# Minibinder side chains at an SRPBCC protein interface

The site on this SRPBCC family protein from Paracoccaceae posed a mixed chemical problem. Its strands and helices presented many aliphatic and aromatic side chains, interspersed with arginines and aspartates, so a binder had to cover greasy surface while accommodating charge. The starting design was a 64-residue minibinder that met the site with two helices and the adjoining loops.

Target sequence: MKFSASQEIGLPASIVFSKLTDFEAFERLAMRRDVVVVRRDRLPAPGVGASWDVDFDYRGKPRSLMVEVQELRPTDFLGVLGRIGGFEVTLEMSPQDMGSGRSRLGVQMDVKPRSLSARFLLNSIRFGKKGLERRFARRIADFCRGLERWHKTGVSPWQ

Starting binder: MEPLTRDELEYILYYKFLGFVLGVWPPGEDKLANMSPGEIEEFFKRYMERRRKFILRKYFGIDD

In silico complex, binder last:
Amino acid sequence: MKFSASQEIGLPASIVFSKLTDFEAFERLAMRRDVVVVRRDRLPAPGVGASWDVDFDYRGKPRSLMVEVQELRPTDFLGVLGRIGGFEVTLEMSPQDMGSGRSRLGVQMDVKPRSLSARFLLNSIRFGKKGLERRFARRIADFCRGLERWHKTGVSPWQ
Amino acid sequence: MEPLTRDELEYILYYKFLGFVLGVWPPGEDKLANMSPGEIEEFFKRYMERRRKFILRKYFGIDD
Repeated sequence: MKFSASQEIGLPASIVFSKLTDFEAFERLAMRRDVVVVRRDRLPAPGVGASWDVDFDYRGKPRSLMVEVQELRPTDFLGVLGRIGGFEVTLEMSPQDMGSGRSRLGVQMDVKPRSLSARFLLNSIRFGKKGLERRFARRIADFCRGLERWHKTGVSPWQ
Repeated sequence: MEPLTRDELEYILYYKFLGFVLGVWPPGEDKLANMSPGEIEEFFKRYMERRRKFILRKYFGIDD
């Protein structure tokens, strides 16, 4: 099941990409939300194979998500894989320069079932996909506005 | 792993997966906002203990 969004950003693609790959910042933001993040790799710099185990609570139930960088091409592509609960999720992000210090961020999310129950769940939500796609687009738009504010102020708007 | 519900899958995708990967978290989930230094220290102690238990369970098979 695929979701896509595209959003213009008042920042060059190189700046957008640097913020997308600031993994230590994302680790700190997760800690502030009481989300445990454990680095799985020992890479000295951002690259393919950067990976995390992510532990969180859902209504008193512990849940674990694995995240791994699958592809990283400065400054035009970042591909990330997530695994949880019989699902594999890919997120692909493509900043593209538009001139005059602006860029467009293309984002695609693909949710793939890896178990029988996961397949039935995706089939059951197919009729509501339009609402999920609007929510996805809204989250990406909010992210892009947040990047502009983060760059302008030097302070993450997602505290 | 236990089967996910629709609500749980949506929560995980939009609030945990996208939250971690993009750094985009729901409003009001920042636990440290408006904490005193003493409250931050206590939060960090609890966080590190939870992290320790997760590591022991996940990588060493030790459940406590």

All structures and outcomes here were computed, and binding was never measured. A script chose the swaps, always in the binder, and each design was compared with the parent, meaning the best design up to that point.

## L9→F

Binder L9, in the first helix, lay against target F87 and L121. With L9→F, predicted binding improved, and this design became the parent. The phenylalanine kept F87 and traded L121 for target I84, V111 and I125. The larger ring probably filled this hydrophobic pocket more completely.

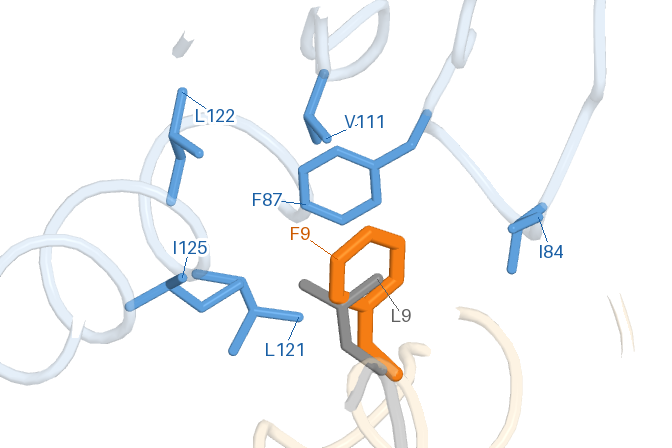
L9→F near target I84, F87, V111 and I125, with the old side chain gray, the new one orange and target residues blue. Each close-up shows one of several predicted models, with close polar atoms joined by dashes; only those that persist from model to model count as bonds in the text.

## K16→Q

Binder K16, further along that helix, rested on target F56. In the model, K16→Q seemed not to matter for binding, so the parent was retained. Glutamine touched the same ring, suggesting that the contact needed the side chain's carbons rather than its charge.

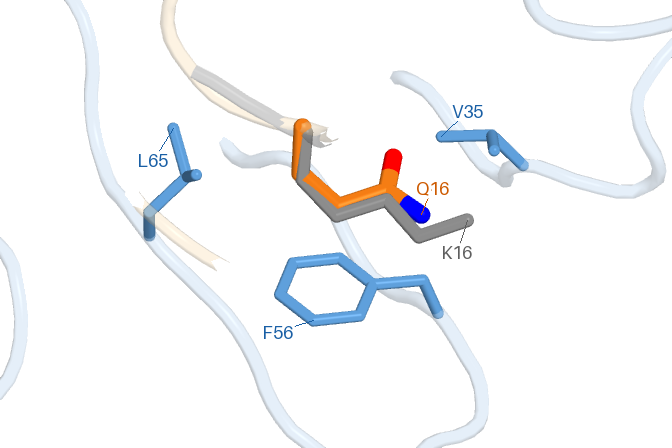
K16→Q beside target V35, F56 and L65.

## Y11→K and L13→R

In the first helix, binder Y11 touched target Y58, while L13 met target V89 and M109. Under Y11→K and L13→R, predicted affinity went down sharply, and the pair was dropped. The model could not place this binder reliably. Burying arginine among nonpolar side chains was a plausible cost, but neither swap was tested alone.

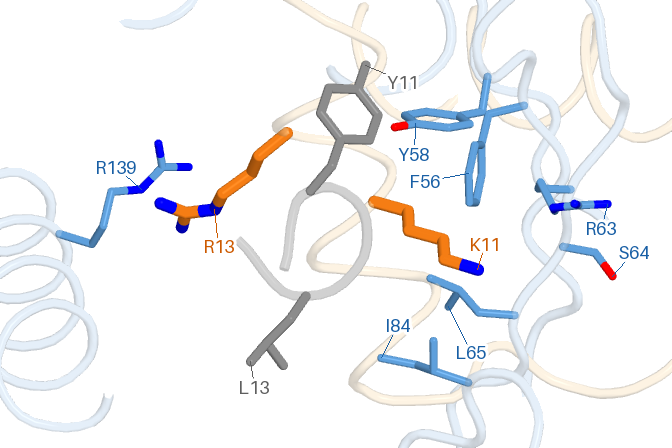
Y11→K and L13→R laid onto the parent's pose, near target F56, Y58, L65 and I84.

## E8→D and Y59→L

Binder E8, early in the first helix, touched target Y58 and formed a salt bridge with target R63. Binder Y59, on the second helix, touched target V38 and hydrogen-bonded to D53. As a result of E8→D and Y59→L, computed affinity decreased, and neither was kept.

The shorter acid hydrogen-bonded to target Y58 and switched its salt bridge to target R59, while the leucine made no consistent contact. Either change could have been responsible.

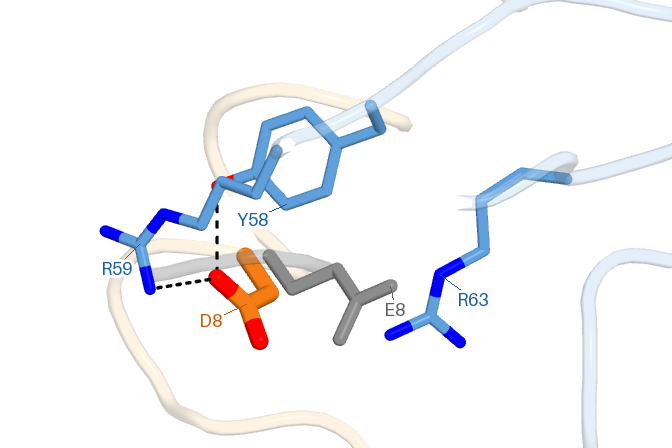
E8→D among target Y58, R59 and R63.

## I12→Y

Binder I12, in the first helix, sat between target F56 and I84. Once the binder acquired I12→Y, the complex was predicted to be less stable, and the parent stood. Tyrosine kept both neighbours and added a hydrogen bond to target R63, but binder L4 and F9 lost touch with target I84. The bulkier ring may have disturbed more packing than its new bond repaid.

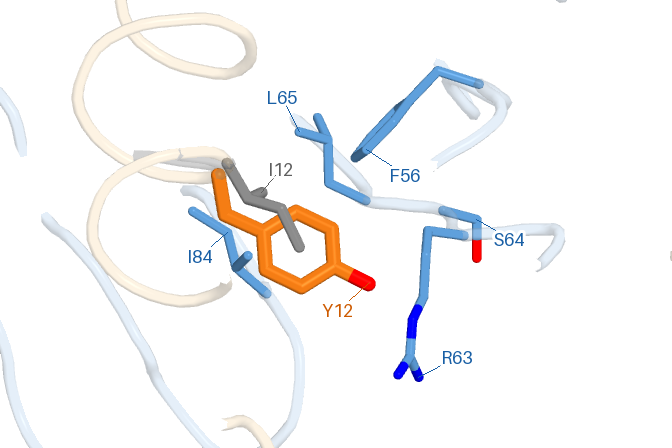
I12→Y near target F56, R63 and I84.

## L4→I

Binder L4, in the N-terminal loop, leaned on target I84. L4→I yielded a binder predicted to grip the target about as firmly as the parent, and it was not adopted. Isoleucine only grazed target L121, so the original contact with I84 apparently contributed little.

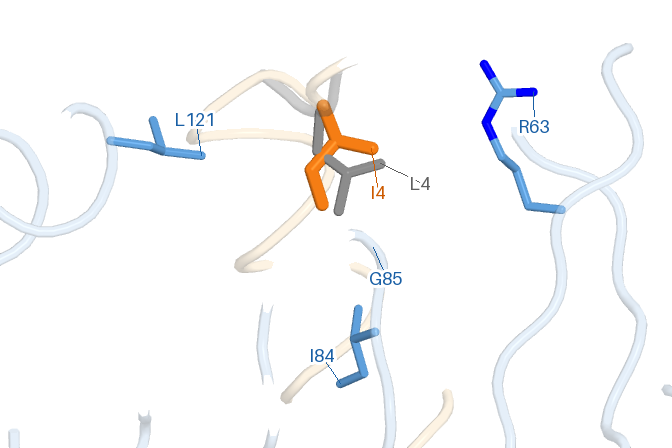
L4→I near target I84, G85 and L121.

## F17→Y

Binder F17 reached from the first helix into a pocket of target L65, V67, G82, I84, V89 and L91. With F17→Y, modelled binding held steady, leaving the parent in place. The ring kept its neighbours, and the hydroxyl hydrogen-bonded to the backbone of target G82 and V89. Those bonds may only have offset the cost of stripping water from the hydroxyl.

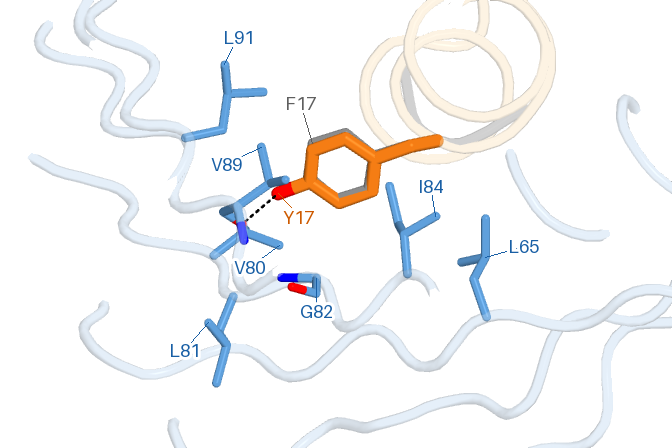
F17→Y among target L65, G82, V89 and L91.

## R50→N and F54→W

On the second helix, binder R50 formed salt bridges with target D34 and D55 and hydrogen-bonded to the D34 backbone. Binder F54 covered target V38, D53 and D55. Together, R50→N and F54→W seemed to hurt predicted binding badly, and both were discarded.

No dependable binding position emerged. Asparagine could not supply arginine's charge or reach, and tryptophan may have crowded the strand surface, but their effects could not be separated.

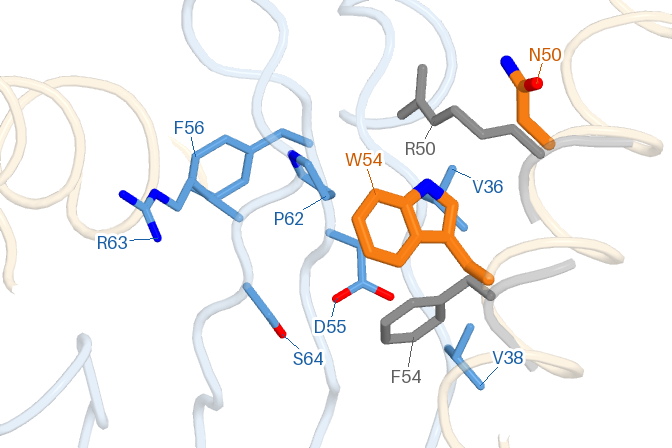
R50→N and F54→W with target V36, V38, D55 and F56.

## L13→F and D30→E

Binder L13 lay against target V89 and M109. Binder D30, in the loop between the helices, touched target R32 and R33 and paired with the charge of R32. Under L13→F and D30→E, expected affinity went down steeply, so the parent stayed.

The new ring met target I84, F87, V89 and V111, and the glutamate formed salt bridges with both arginines. Binder F9 lost target I84, hinting that the two phenylalanines competed for space, although D30→E could not be excluded as a cause.

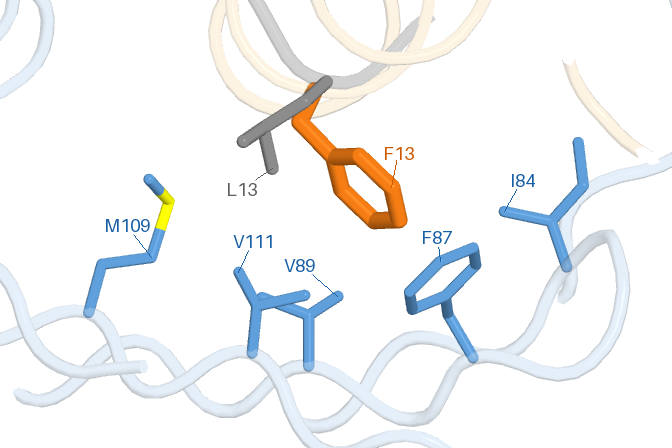
L13→F among target I84, F87, V89, M109 and V111.

## Y47→F

Binder Y47, on the second helix, covered target M31, D34, V35 and V36 and hydrogen-bonded to the V35 backbone. After Y47→F, predicted affinity held, and the parent kept its tyrosine. Phenylalanine gave up the hydrogen bond but covered the same residues, which suggested that the ring did most of the work.

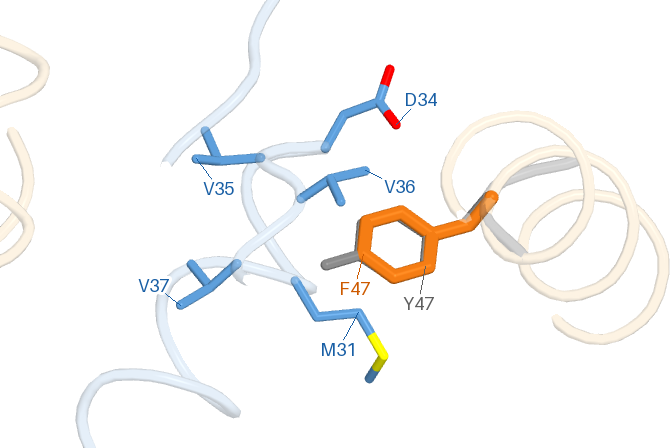
Y47→F against target M31, D34, V35 and V36.

## F17→M

Binder F17 occupied the pocket running from target L65 and V67 to V89 and L91. With the binder carrying F17→M, the modelled complex was less stable, and the swap was rejected. Methionine still reached target L65, G82 and V89 but lost V67, I84 and L91. Since tyrosine had been tolerated, the pocket appeared to favor the breadth of an aromatic ring.

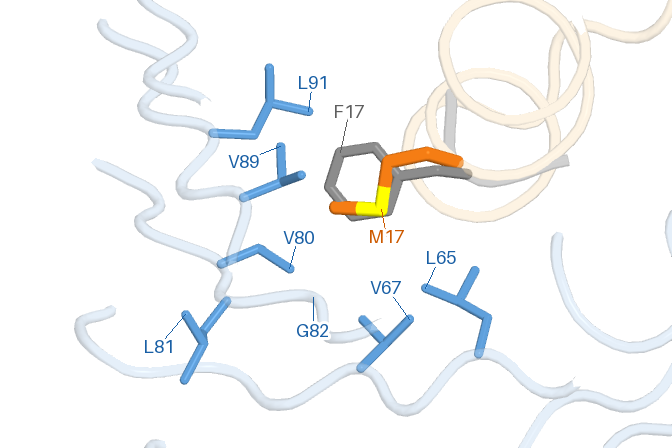
F17→M among target L65, V67, G82, V89 and L91.

## I55→E

Binder I55, on the second helix, touched target V38. I55→E yielded a binder expected to grip less firmly than the parent, and it was set aside. Glutamate still reached V38, but a carboxylate was probably a poorer partner for valine than a branched hydrocarbon had been.

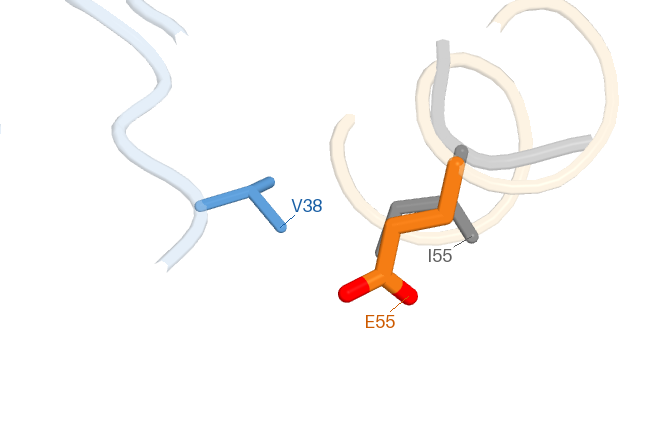
I55→E beside target V38.

## R51→M

Binder R51, one helical turn earlier, lay across target V36 and V38. With R51→M, predicted binding weakened greatly, and the parent was kept.

The binder shifted, placing methionine against target D55, F56, D57 and P62, while binder K31 lost its backbone hydrogen bond to target R32. Arginine may have helped hold the original arrangement, though its own contacts did not explain so large an effect.

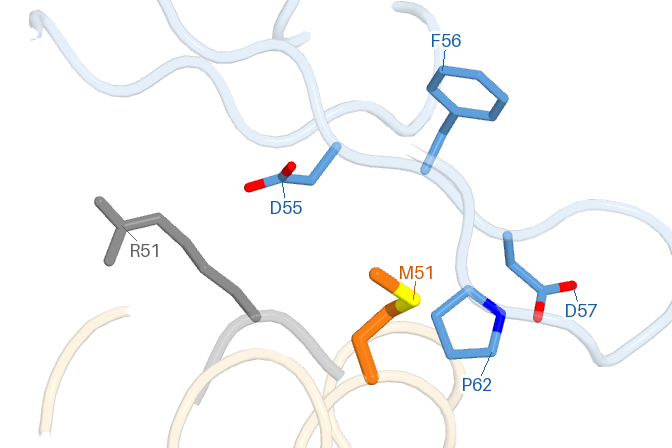
R51→M near target D55, F56, D57 and P62, with the parent laid onto the new pose.

## V24→A

Binder V24, just past the first helix, touched target F143 and W158, and its backbone hydrogen-bonded to target R139. V24→A seemed to help binding in the model and was carried into the new parent.

Alanine preserved all of these contacts, while binder L18 gained target R139 and binder L22 gained target M93. The smaller side chain may have let the end of the helix settle closer.

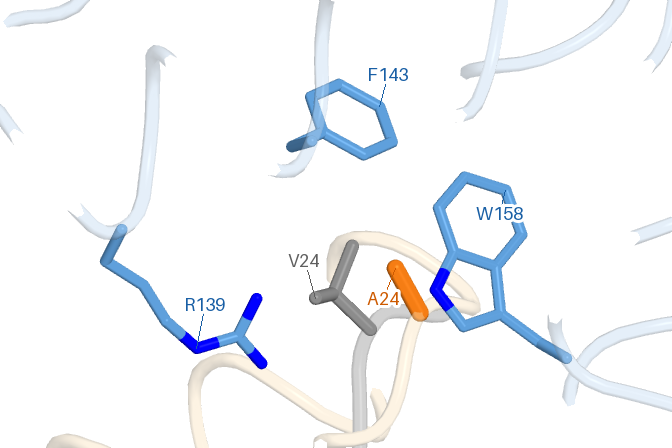
V24→A beside target R139, F143 and W158.

## Y47→R

Binder Y47 still spanned target M31, D34, V35 and V36. Under Y47→R, computed affinity went down, and the swap was not kept. Arginine retained M31 and the hydrogen bond to the V35 backbone but lost the rest of the packing. Taken with Y47→F, this pointed to ring coverage as more valuable than the hydrogen bond.

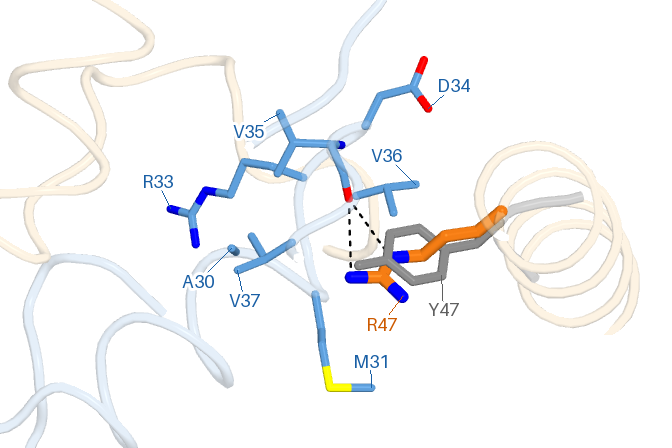
Y47→R near target M31, D34, V35 and V36.

## L4→M

In the N-terminal loop, binder L4 still touched target I84. Following L4→M, predicted affinity held, and the parent was unchanged. Methionine reached both I84 and target L121. As with isoleucine, this loop position seemed indifferent to the shape of its nonpolar side chain.

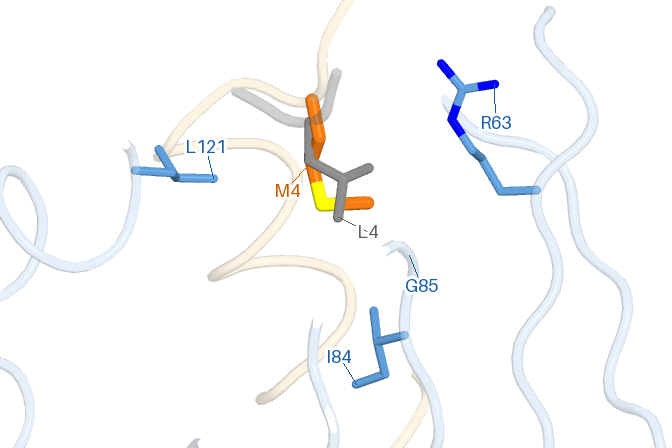
L4→M near target I84 and L121.

## E10→I and Y14→L

In the first helix, binder E10 touched target L132 and formed a salt bridge with R135. Binder Y14 lay against target L132, R135 and F136, with hydrogen bonds from its side chain to the L132 backbone and from its backbone to R139. Once the binder acquired E10→I and Y14→L, the complex was predicted to be more stable, and both swaps entered the parent.

Isoleucine kept L132 without the salt bridge. Leucine kept the tyrosine's packing partners and the R139 bond, losing the bond to L132, and binder Y15 gained target R139. Aliphatic side chains may have suited this face of the target helix better, but neither swap could be credited alone.

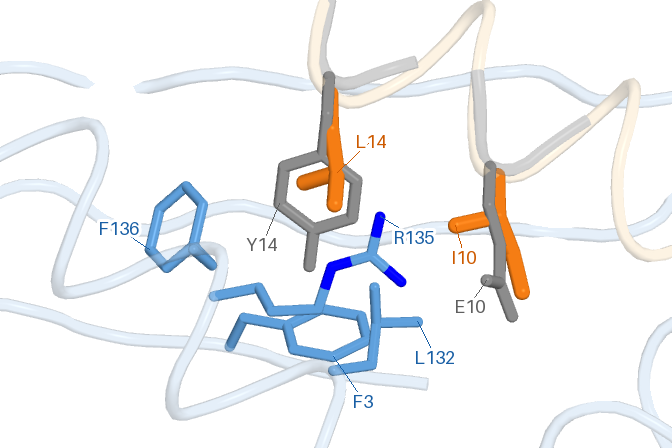
E10→I and Y14→L beside target L132, R135 and F136.

## The resulting binder

The best design overall carried L9→F, E10→I, Y14→L and V24→A. It was predicted to bind far better than the starting design, with a confidently modelled interface.

Final binder: MEPLTRDEFIYILLYKFLGFVLGAWPPGEDKLANMSPGEIEEFFKRYMERRRKFILRKYFGIDD

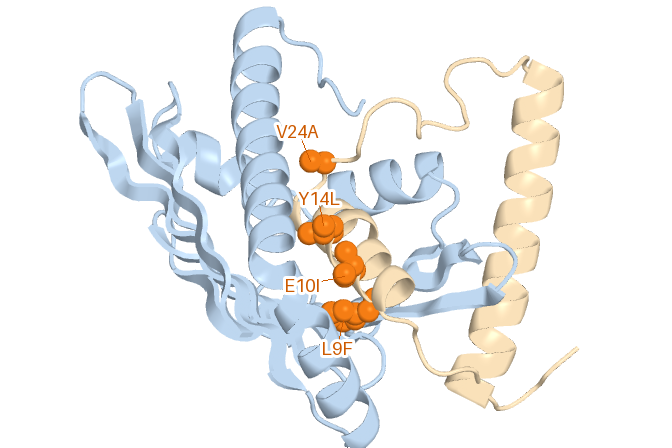
The whole final complex, with the target pale blue, the binder pale orange and the changed side chains as orange spheres.

## What the predictions favored for this target

The binder's first helix carried the hydrophobic core of the interface. The predictions favored phenylalanine at binder position 9, an aromatic ring at 17, isoleucine over tyrosine at 12, and the aliphatic pair I10 and L14 against target L132. Just beyond the helix, alanine suited position 24 better than valine. Positions 4 and 16 tolerated the swaps tried.

On the second helix, the predictions favored a ring at binder position 47, arginine at 51 and a nonpolar side chain at 55. They also supported leaving binder E8, Y11, L13, D30, R50, F54 and Y59 alone, though that evidence came only from paired swaps.

The changes to avoid were those that thinned aromatic packing, put charge against nonpolar surface or appeared to crowd neighbouring side chains. An added hydrogen bond or salt bridge did not by itself signal better predicted binding, and the shape of the nonpolar contact was often the better guide.